# Tuning a minibinder against the DNA protection during starvation protein

The starting design is a 63-residue minibinder that lays two helices against the DNA protection during starvation protein from Endozoicomonadaceae. All structures and outcomes here come from a structure prediction model, so real binding may differ.

Target: MSNTIEKLNVVLANANVLFTKLHNYHWHVKGPAFFQLHLKTEEYYTRFATMYDDVAERILQLEGKPLVTLKDILAKATILEEEKTEFSVEYILKSIMADFKEMQMQFQAISADEATDDITRAYTDEQIGLIEKDLWMLKSSL

Starting design: QSGKSSAEIEDELFEELVAKARRYREHGKEEKFPKFVGYAAVYFGADPEIVARALRRVDEALQ

The two are predicted to dock like this:
């Protein structure tokens, strides 16, 4: 199986983990930035839901097999789940920034791999750009 | 830009690796660390000698 499909499955797994993790932050954030983070985490998890579907369908287009169970997703994910439900705004912002940087690293690994086809590379380059904007906004919130 | 020195690349890589290594250890997920190293090395443009030096520093920091 191609290196591209294996890397896309890691991205798919992490997008799924982030969907759940961002919901936790969406529900439980407290403090002066509540309104902003409540809305922003919703924007983020909505985008990761779309990413999850897009990546799975790209894997199928490449004749690969996307991960289809939560057990396999958790085994492949490199992003850690969030078990706390009480946290500061600063904790949430730093956690999201770290995870988004990791997603960016994974997209960069796909974009940099010479085996990656141009259509997949175009998608990952677009995601890198979106994540760069996200990281700038998050850093500005600290 | 692309003008970062080997020392600057190594320091940035080390900071990312040590933070992730600690979190993986805390969660009992140390087996995931080598894959993270691979992604980070590409991201920072770190050649194998830089990666090896950063990893030695991670080991020392976690001892």
């Amino acid at each position: 199986m191609s290196n591209t499909i294996e890397k896309l499955n890691v991205v798919l797994a992490n997008a799924n983990v982030l969907f759940t993790k961002l919901h936790n932050y969406h529900w439980h954030v407290k403090g002066p930035a509540f309104f902003q983070l409540h809305l922003k985490t919703e924007e983020y998890y909505t985008r990761f839901a779309t990413m999850y579907d897009d990546v799975a369908e790209r894997i199928l287009q490449l004749e690969g097999k996307p991960l289809v169970t939560l057990k396999d997703i958790l085994a492949k994910a490199t992003i850690l789940e969030e078990e706390k439900t009480e946290f500061s705004v600063e904790y949430i912002l730093k956690s999201i920034m770290a995870d988004f940087k990791e997603m960016q690293m994974q997209f960069q690994a796909i974009s940099a791999d010479e085996a990656t086809d141009d259509i997949t590379r175009a998608y990952t380059d677009e995601q890198i750009g979106l994540i760069e904007k996200d990281l700038w906004m998050l850093k500005s919130s600290l | 830009q692309s003008g970062k020195s080997s020392a600057e690349i190594e320091d940035e890589l080390f900071e990312e690796l040590v933070a992730k290594a600690r979190r993986y250890r805390e969660h009992g997920k140390e087996e995931k660390f080598p894959k993270f190293v691979g992604y980070a090395a590409v991201y920072f443009g770190a050649d194998p000698e830089i990666v090896a030096r950063a990893l030695r520093r991670v080991d020392e920091a976690l001892q």

From the binder's first helix, Glu16 and Lys20 form salt bridges with target Lys101 and Glu102, while Arg23, Tyr24 and His27 gather around Leu80 in a target loop. From the second, Lys32 hydrogen-bonds to the backbone leading into that loop, and Phe36, Tyr39 and Tyr43 lie along the target helix carrying Met105. Each step alters the working design, the best binder so far.

## Step 1: E16A and F44K

Problem: What happens when Glu16 shrinks and Phe44 becomes charged?

Solution: Predicted affinity is much lower, and the model cannot place the binder reliably. Glu16 previously lay against target Lys101 and Met105, which Phe44 grazed. Removing an acid while adding a positive charge near Lys101 may be unfavorable.

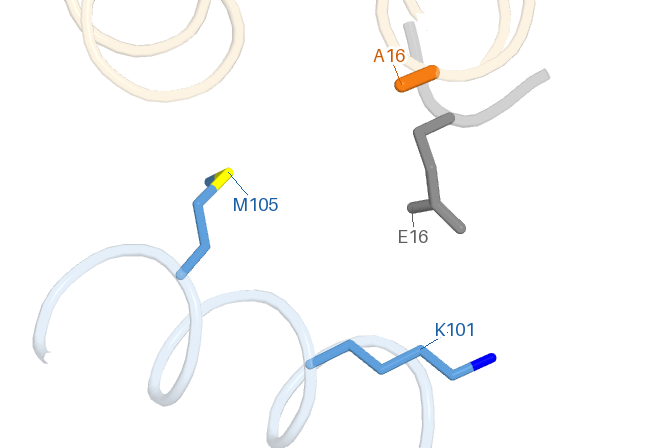
E16A near target Lys101 and Met105, with the old side chain gray, the new one orange and target residues blue. Only one of the repeated predictions is pictured each time, with dashes for its possible hydrogen bonds; the description keeps to bonds found in a majority of the models.

## Step 2: K32M and A40G

Problem: How do methionine at 32 and glycine at 40 fare?

Solution: They give much lower predicted affinity. Met32 rests on target Thr78 and Leu80 but lacks the amine that bonded to the backbone of Leu74, Ala75 and Ala77. Gly40 loses a faint contact with target Met105 and may loosen its helix. The binder shifts.

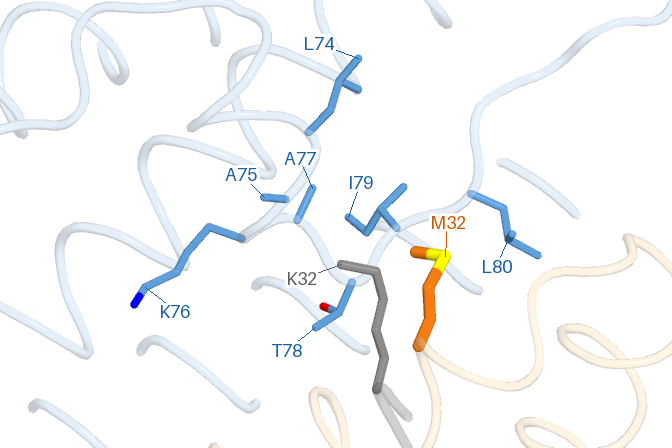
K32M beside target residues Leu74 to Leu80.

## Step 3: K35E and Y43W

Problem: What follows from reversing the charge at 35 and enlarging the ring at 43?

Solution: Predicted affinity is higher, and this becomes the working design. Glu35 stays on target Thr78, giving up a salt bridge with Glu6 but ending a like-charge pairing with Lys76. Trp43 loses tyrosine's Lys101 contact and Gln104 hydrogen bond, yet its broader ring may cover target Gln104, Met105 and Gln108 better.

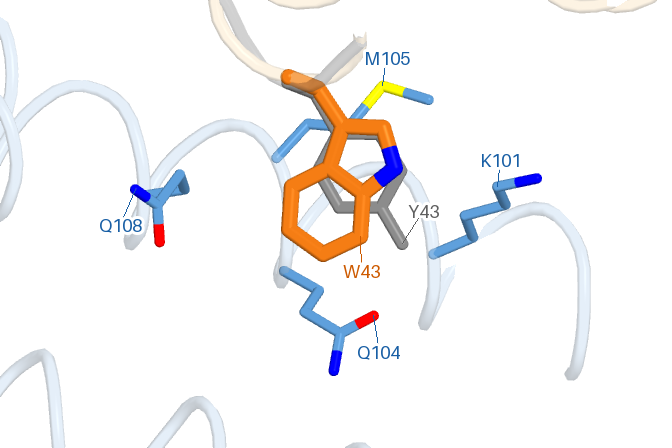
Y43W with target Lys101, Gln104, Met105 and Gln108.

## Step 4: R23V and K32R

Problem: What do valine at 23 and arginine at 32 do?

Solution: The pair leaves predicted affinity much lower. Val23 scarcely reaches target Leu80, where arginine packed. Arg32 bonds to the target backbone only at Ala77, suggesting that its flat tip fits differently from lysine's compact amine.

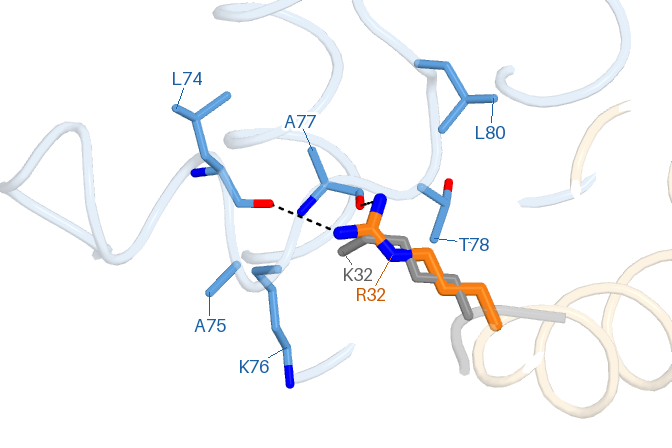
K32R beside target Leu74, Ala75 and Ala77.

## Step 5: R23W and W43Y

Problem: What if 23 becomes tryptophan and 43 returns to tyrosine?

Solution: Predicted affinity is far lower. Trp23 still meets target Leu80, and Tyr43 keeps the packing partners of Trp43 while bonding to Gln104. Binder Lys32 releases target Leu74, but the contacts hardly explain so large a drop.

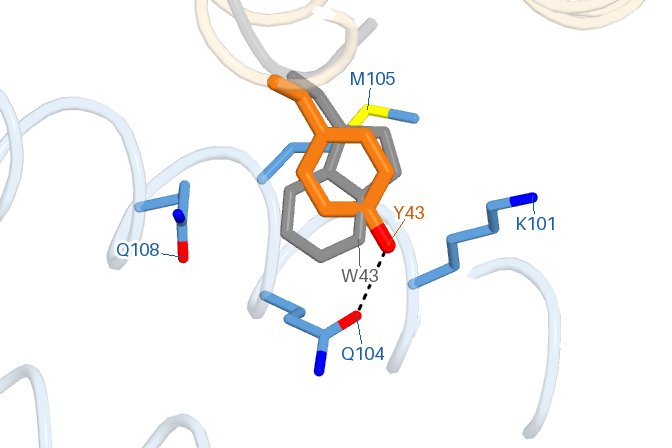
W43Y against target Gln104, Met105 and Gln108.

## Step 6: K20A and W43T

Problem: How does the design respond to smaller residues at 20 and 43?

Solution: It has much lower predicted affinity. Ala20 loses lysine's salt bridge with target Glu102 and hydrogen bond to the Thr78 backbone. Thr43 touches target Met105 and bonds to Gln108, but no longer covers Gln104. Both may be too short.

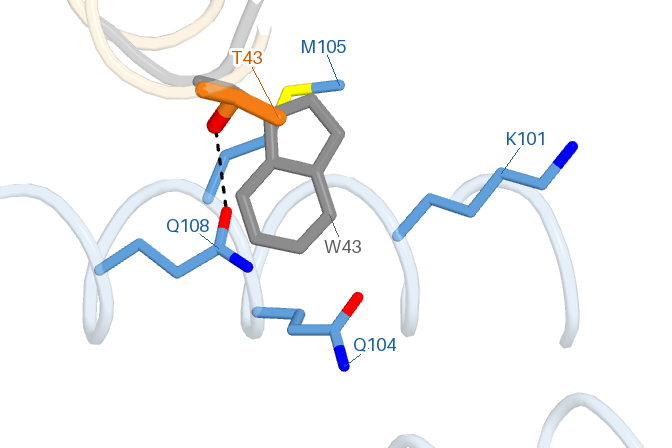
W43T near target Gln104, Met105 and Gln108.

## Step 7: E35K and F36L

Problem: What comes of restoring Lys35 and putting leucine at 36?

Solution: Predicted affinity ends up much lower. The binder moves, Lys35 leaves target Thr78, and Leu36 loses phenylalanine's hold on Glu102 and Met105. New salt bridges to target Asp99 and Glu83 apparently cannot compensate.

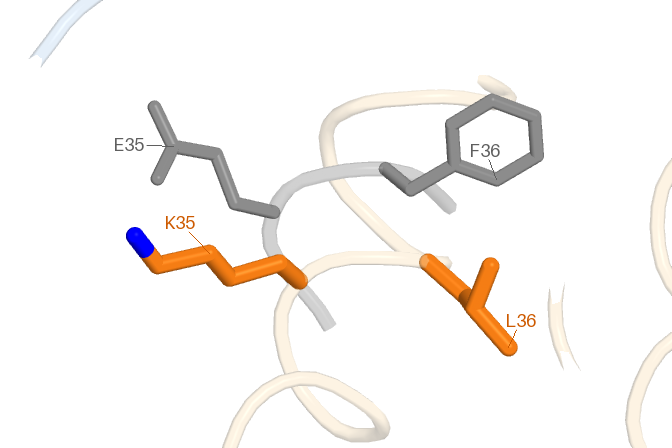
F36L and E35K, with the old binder laid onto the new pose.

## Step 8: F36K and Y39L

Problem: What is the effect of replacing the rings at 36 and 39?

Solution: Predicted affinity is far lower, with no dependable pose. Phe36 previously covered target Glu102 and Met105, and Tyr39 covered Val10, Gln106 and Ala109. Lysine and leucine probably cannot reproduce that broad surface.

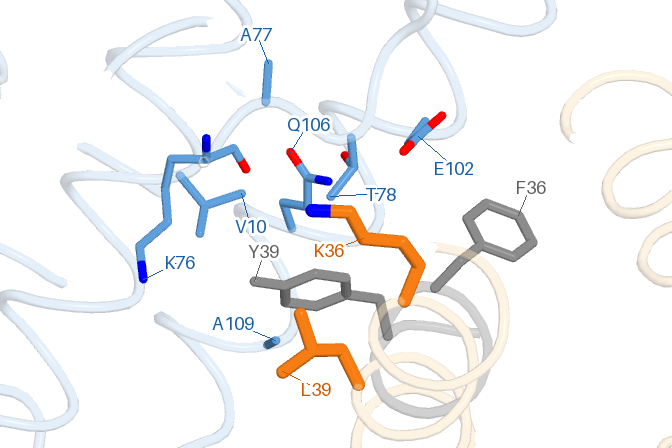
F36K and Y39L laid onto the earlier pose, near target Val10, Glu102, Gln106 and Ala109.

## Step 9: K32R and F36L

Problem: How do Arg32 and Leu36 behave together?

Solution: Together they give lower predicted affinity. In a shifted pose, Arg32 touches target Leu80 and keeps only the Ala77 backbone bond, while Leu36 again has no steady partner. The drop is milder than in steps 4 and 7, for reasons the contacts leave unclear.

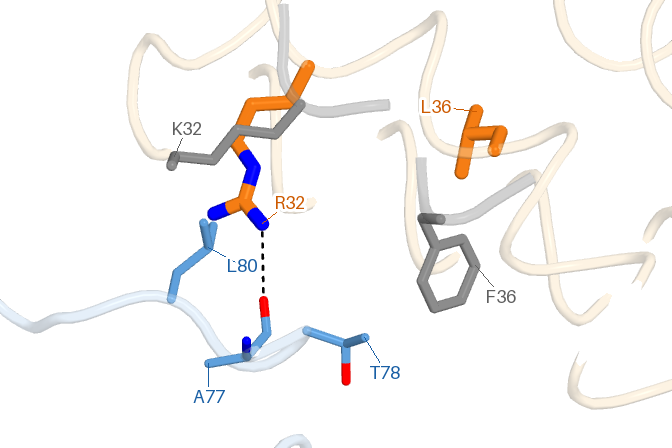
K32R and F36L near target Ala77, Thr78 and Leu80, with the old binder laid onto the new pose.

## Step 10: K32T and Y39L

Problem: What changes with threonine at 32 and leucine at 39?

Solution: Much lower predicted affinity results. Thr32 rests on target Thr78 without lysine's backbone bonds, although binder Lys29 takes over those to Leu74 and Ala77. Leu39 meets target Met105 and Gln106 but misses Val10 and Ala109, probably for lack of reach.

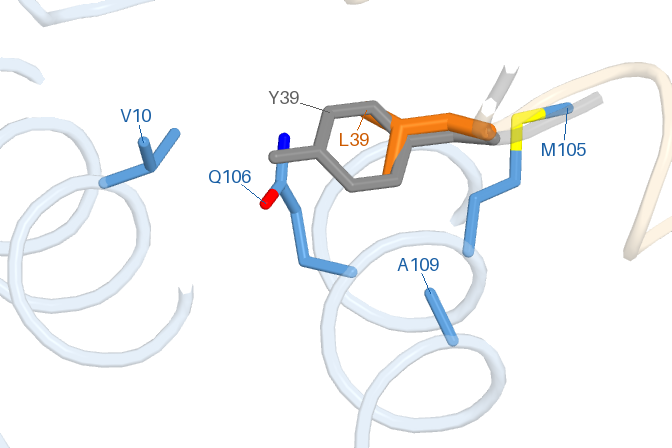
Y39L with target Val10, Met105, Gln106 and Ala109.

## Step 11: E16M and E35K

Problem: What if the glutamates at 16 and 35 become methionine and lysine?

Solution: Predicted affinity is about the same, and the working design stands. Met16 keeps target Met105 but loses the Lys101 salt bridge, so that bridge seems dispensable here. Lys35 pairs with target Glu6 again while approaching Lys76. Unless the substitutions offset each other, this points to Trp43 as the main gain in step 3.

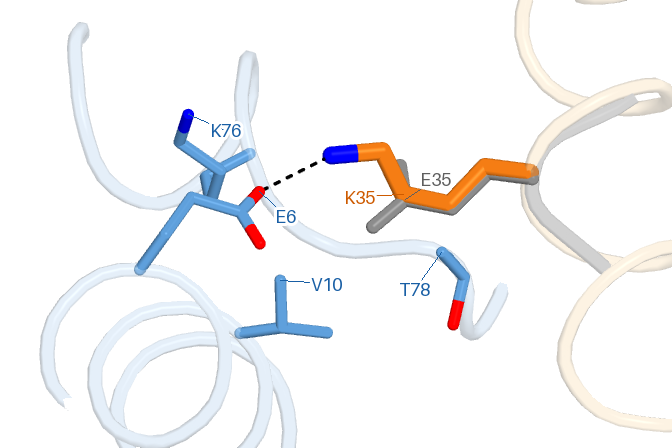
E35K among target Glu6, Val10, Lys76 and Thr78.

## Step 12: Y24F and H27I

Problem: How do less polar residues at 24 and 27 perform?

Solution: Predicted affinity is much lower, and the binder's placement becomes uncertain. Both original rings touched target Leu80, and Tyr24 bonded to the Thr78 backbone. Phenylalanine lacks the hydroxyl for that bond, though isoleucine's different shape could also matter.

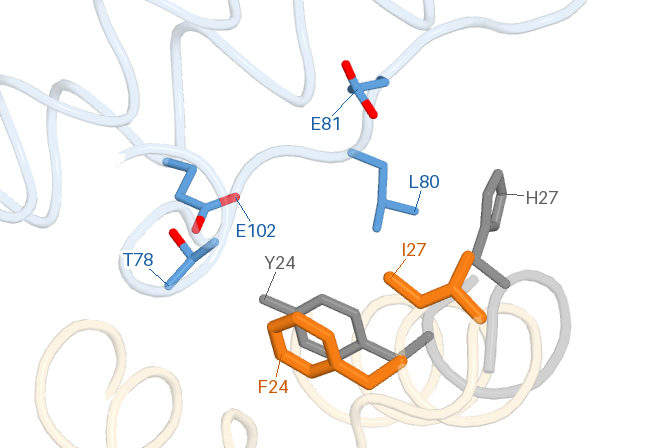
Y24F and H27I near target Thr78 and Leu80.

## Step 13: K20R and A40S

Problem: What do the conservative substitutions at 20 and 40 bring?

Solution: They bring far lower predicted affinity. Arg20 preserves the salt bridge with target Glu102 but loses the Thr78 backbone bond, while Ser40 grazes Met105 as alanine did. Binder Glu16, Lys32 and Tyr39 also shed contacts, suggesting a disturbed fit.

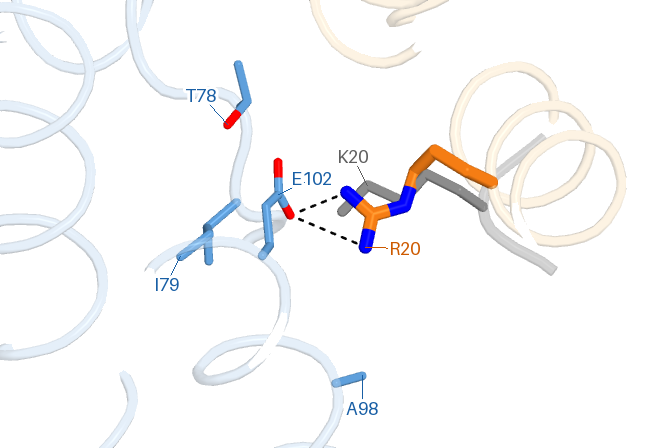
K20R near target Thr78 and Glu102.

## Step 14: Y39F and F44Y

Problem: What happens when position 39 loses a hydroxyl and 44 gains one?

Solution: Predicted affinity is higher, and both substitutions enter the working design. Phe39 keeps target Val10, Gln106 and Ala109 and adds Met105, a largely nonpolar patch that plausibly suits a plain ring. Tyr44 hydrogen-bonds to target Lys101, which phenylalanine only brushed. Either or both could be responsible.

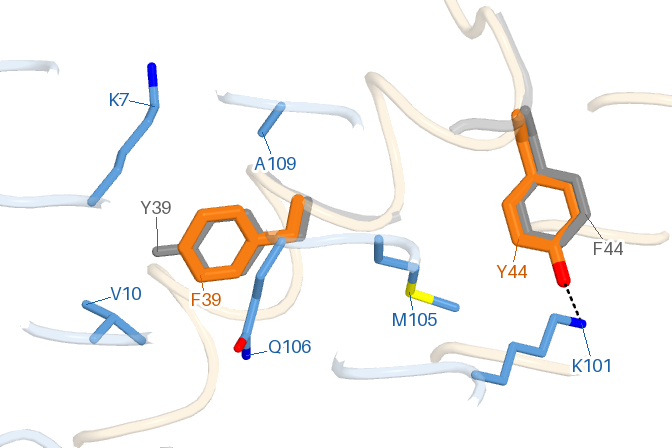
Y39F and F44Y with target Val10, Lys101, Met105, Gln106 and Ala109.

## Step 15: K32R and F39L

Problem: How does Arg32 fare alongside Leu39?

Solution: This variant has lower predicted affinity. Arg32 bonds to the backbone of target Ala75, Lys76 and Ala77, releasing Leu74. Leu39 again misses target Val10 and Ala109, consistent with a need for a ring's reach.

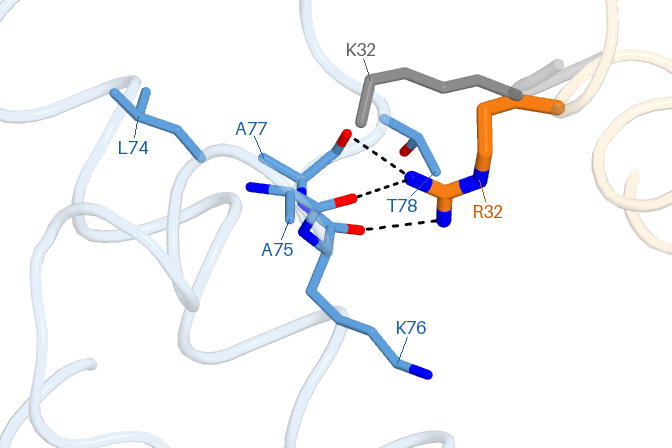
K32R beside target residues Leu74 to Thr78.

## Step 16: A40Y and Y44R

Problem: What follows from tyrosine at 40 and arginine at 44?

Solution: Predicted affinity comes out much lower. Despite its bulk, Tyr40 still only skims target Met105. Arg44 loses the hydrogen bond to target Lys101, which may repel it, and the salt bridge from binder Glu16 also breaks.

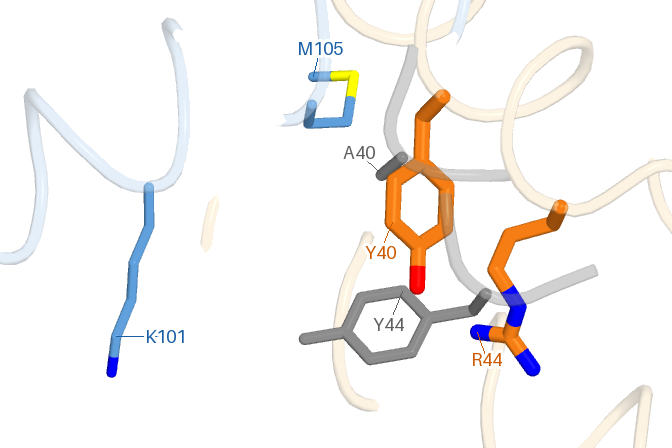
Y44R and A40Y near target Lys101 and Met105.

## Step 17: R23W and W43Y

Problem: How does the pair from step 5 behave with Phe39 and Tyr44 present?

Solution: Predicted affinity is again far lower. Trp23 stays on target Leu80 and removes a like-charge pairing with Lys21, while Tyr43 trades target Gln104 for Lys101. The smaller ring at 43 may cost surface, but the contacts do not settle the cause.

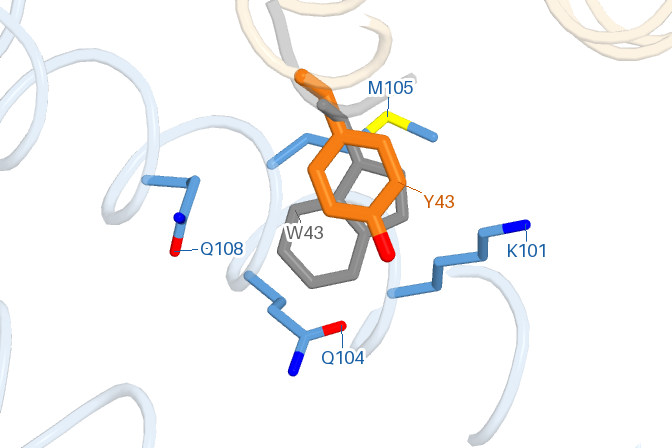
W43Y with target Lys101, Gln104, Met105 and Gln108.

## Step 18: Y24T and K29Y

Problem: What if position 24 gives up tyrosine and 29 acquires it?

Solution: Predicted affinity is much lower, and no trustworthy pose emerges. Tyr24 and Lys29 both lay against target Leu80. Threonine has a hydroxyl but is probably too short to reach the Thr78 backbone, and Tyr29 may crowd the loop.

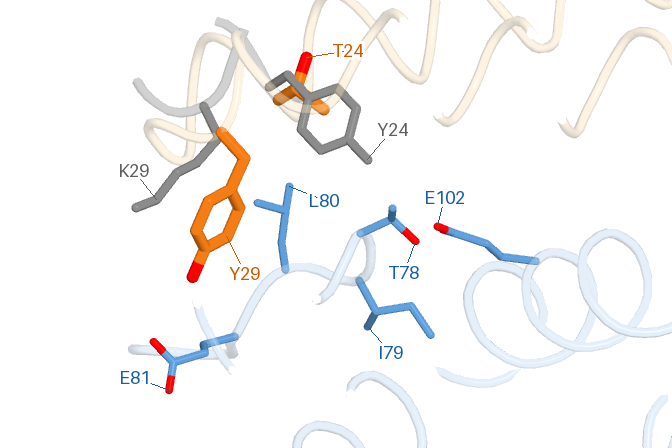
K29Y and Y24T laid onto the earlier pose, beside target Thr78 and Leu80.

## Step 19: K32V and F36M

Problem: How do valine at 32 and methionine at 36 compare?

Solution: Their predicted affinity is far lower. Val32 merely brushes target Ala75 to Thr78, and its side chain cannot donate hydrogen bonds. Met36 touches target Thr78 and Glu102 but leaves Met105, perhaps because a flexible chain fills this space less well than a ring.

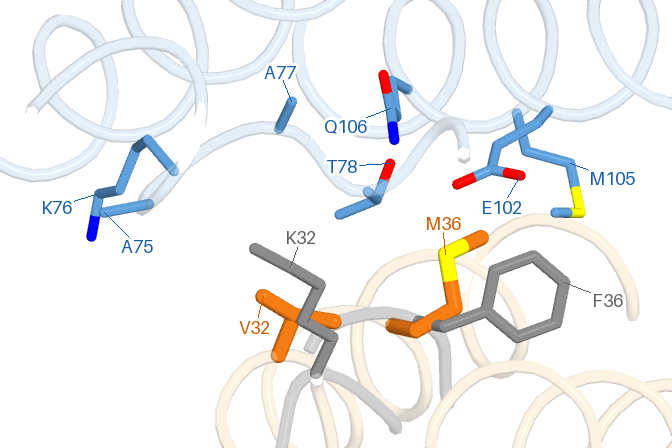
K32V and F36M near target Ala77, Thr78, Glu102 and Met105.

## The final design

The best design comes from step 14 and carries K35E, Y39F, Y43W and F44Y. Its predicted affinity is much higher than the starting design's, and its interface is modelled with confidence.

Final design: QSGKSSAEIEDELFEELVAKARRYREHGKEEKFPEFVGFAAVWYGADPEIVARALRRVDEALQ

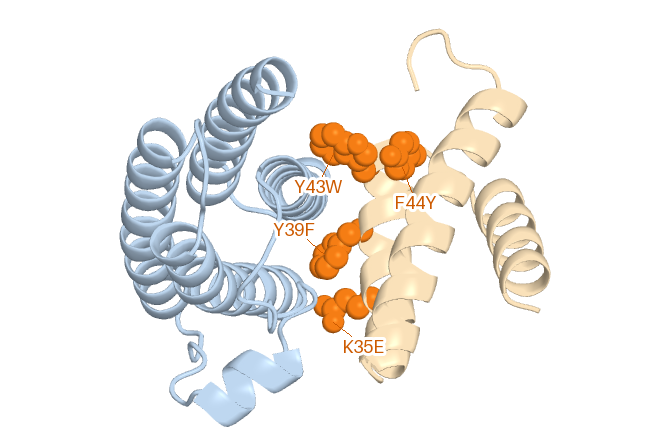
The final complex, with the target pale blue, the binder pale orange and the changed side chains as orange spheres.

## What this target wants

Because substitutions came in pairs, individual preferences are inferences. Along the target helix around Met105, the predictions favor aromatic binder residues: Phe36, Phe39 reaching across to target Val10, the broad Trp43, and Tyr44 bonding to target Lys101.

At the target loop, they favor Lys32 and Tyr24 as hydrogen-bond donors to the backbone, with binder Arg23, His27 and Lys29 around target Leu80. They also favor keeping Lys20 opposite target Glu102, and alanine at binder position 40. Positions 16 and 35 appear more forgiving.

The predictions argue against non-aromatic residues at 36, 39 or 43, a positive charge at 44, and replacing Tyr24 or either lysine at 20 and 32, even with a close chemical relative.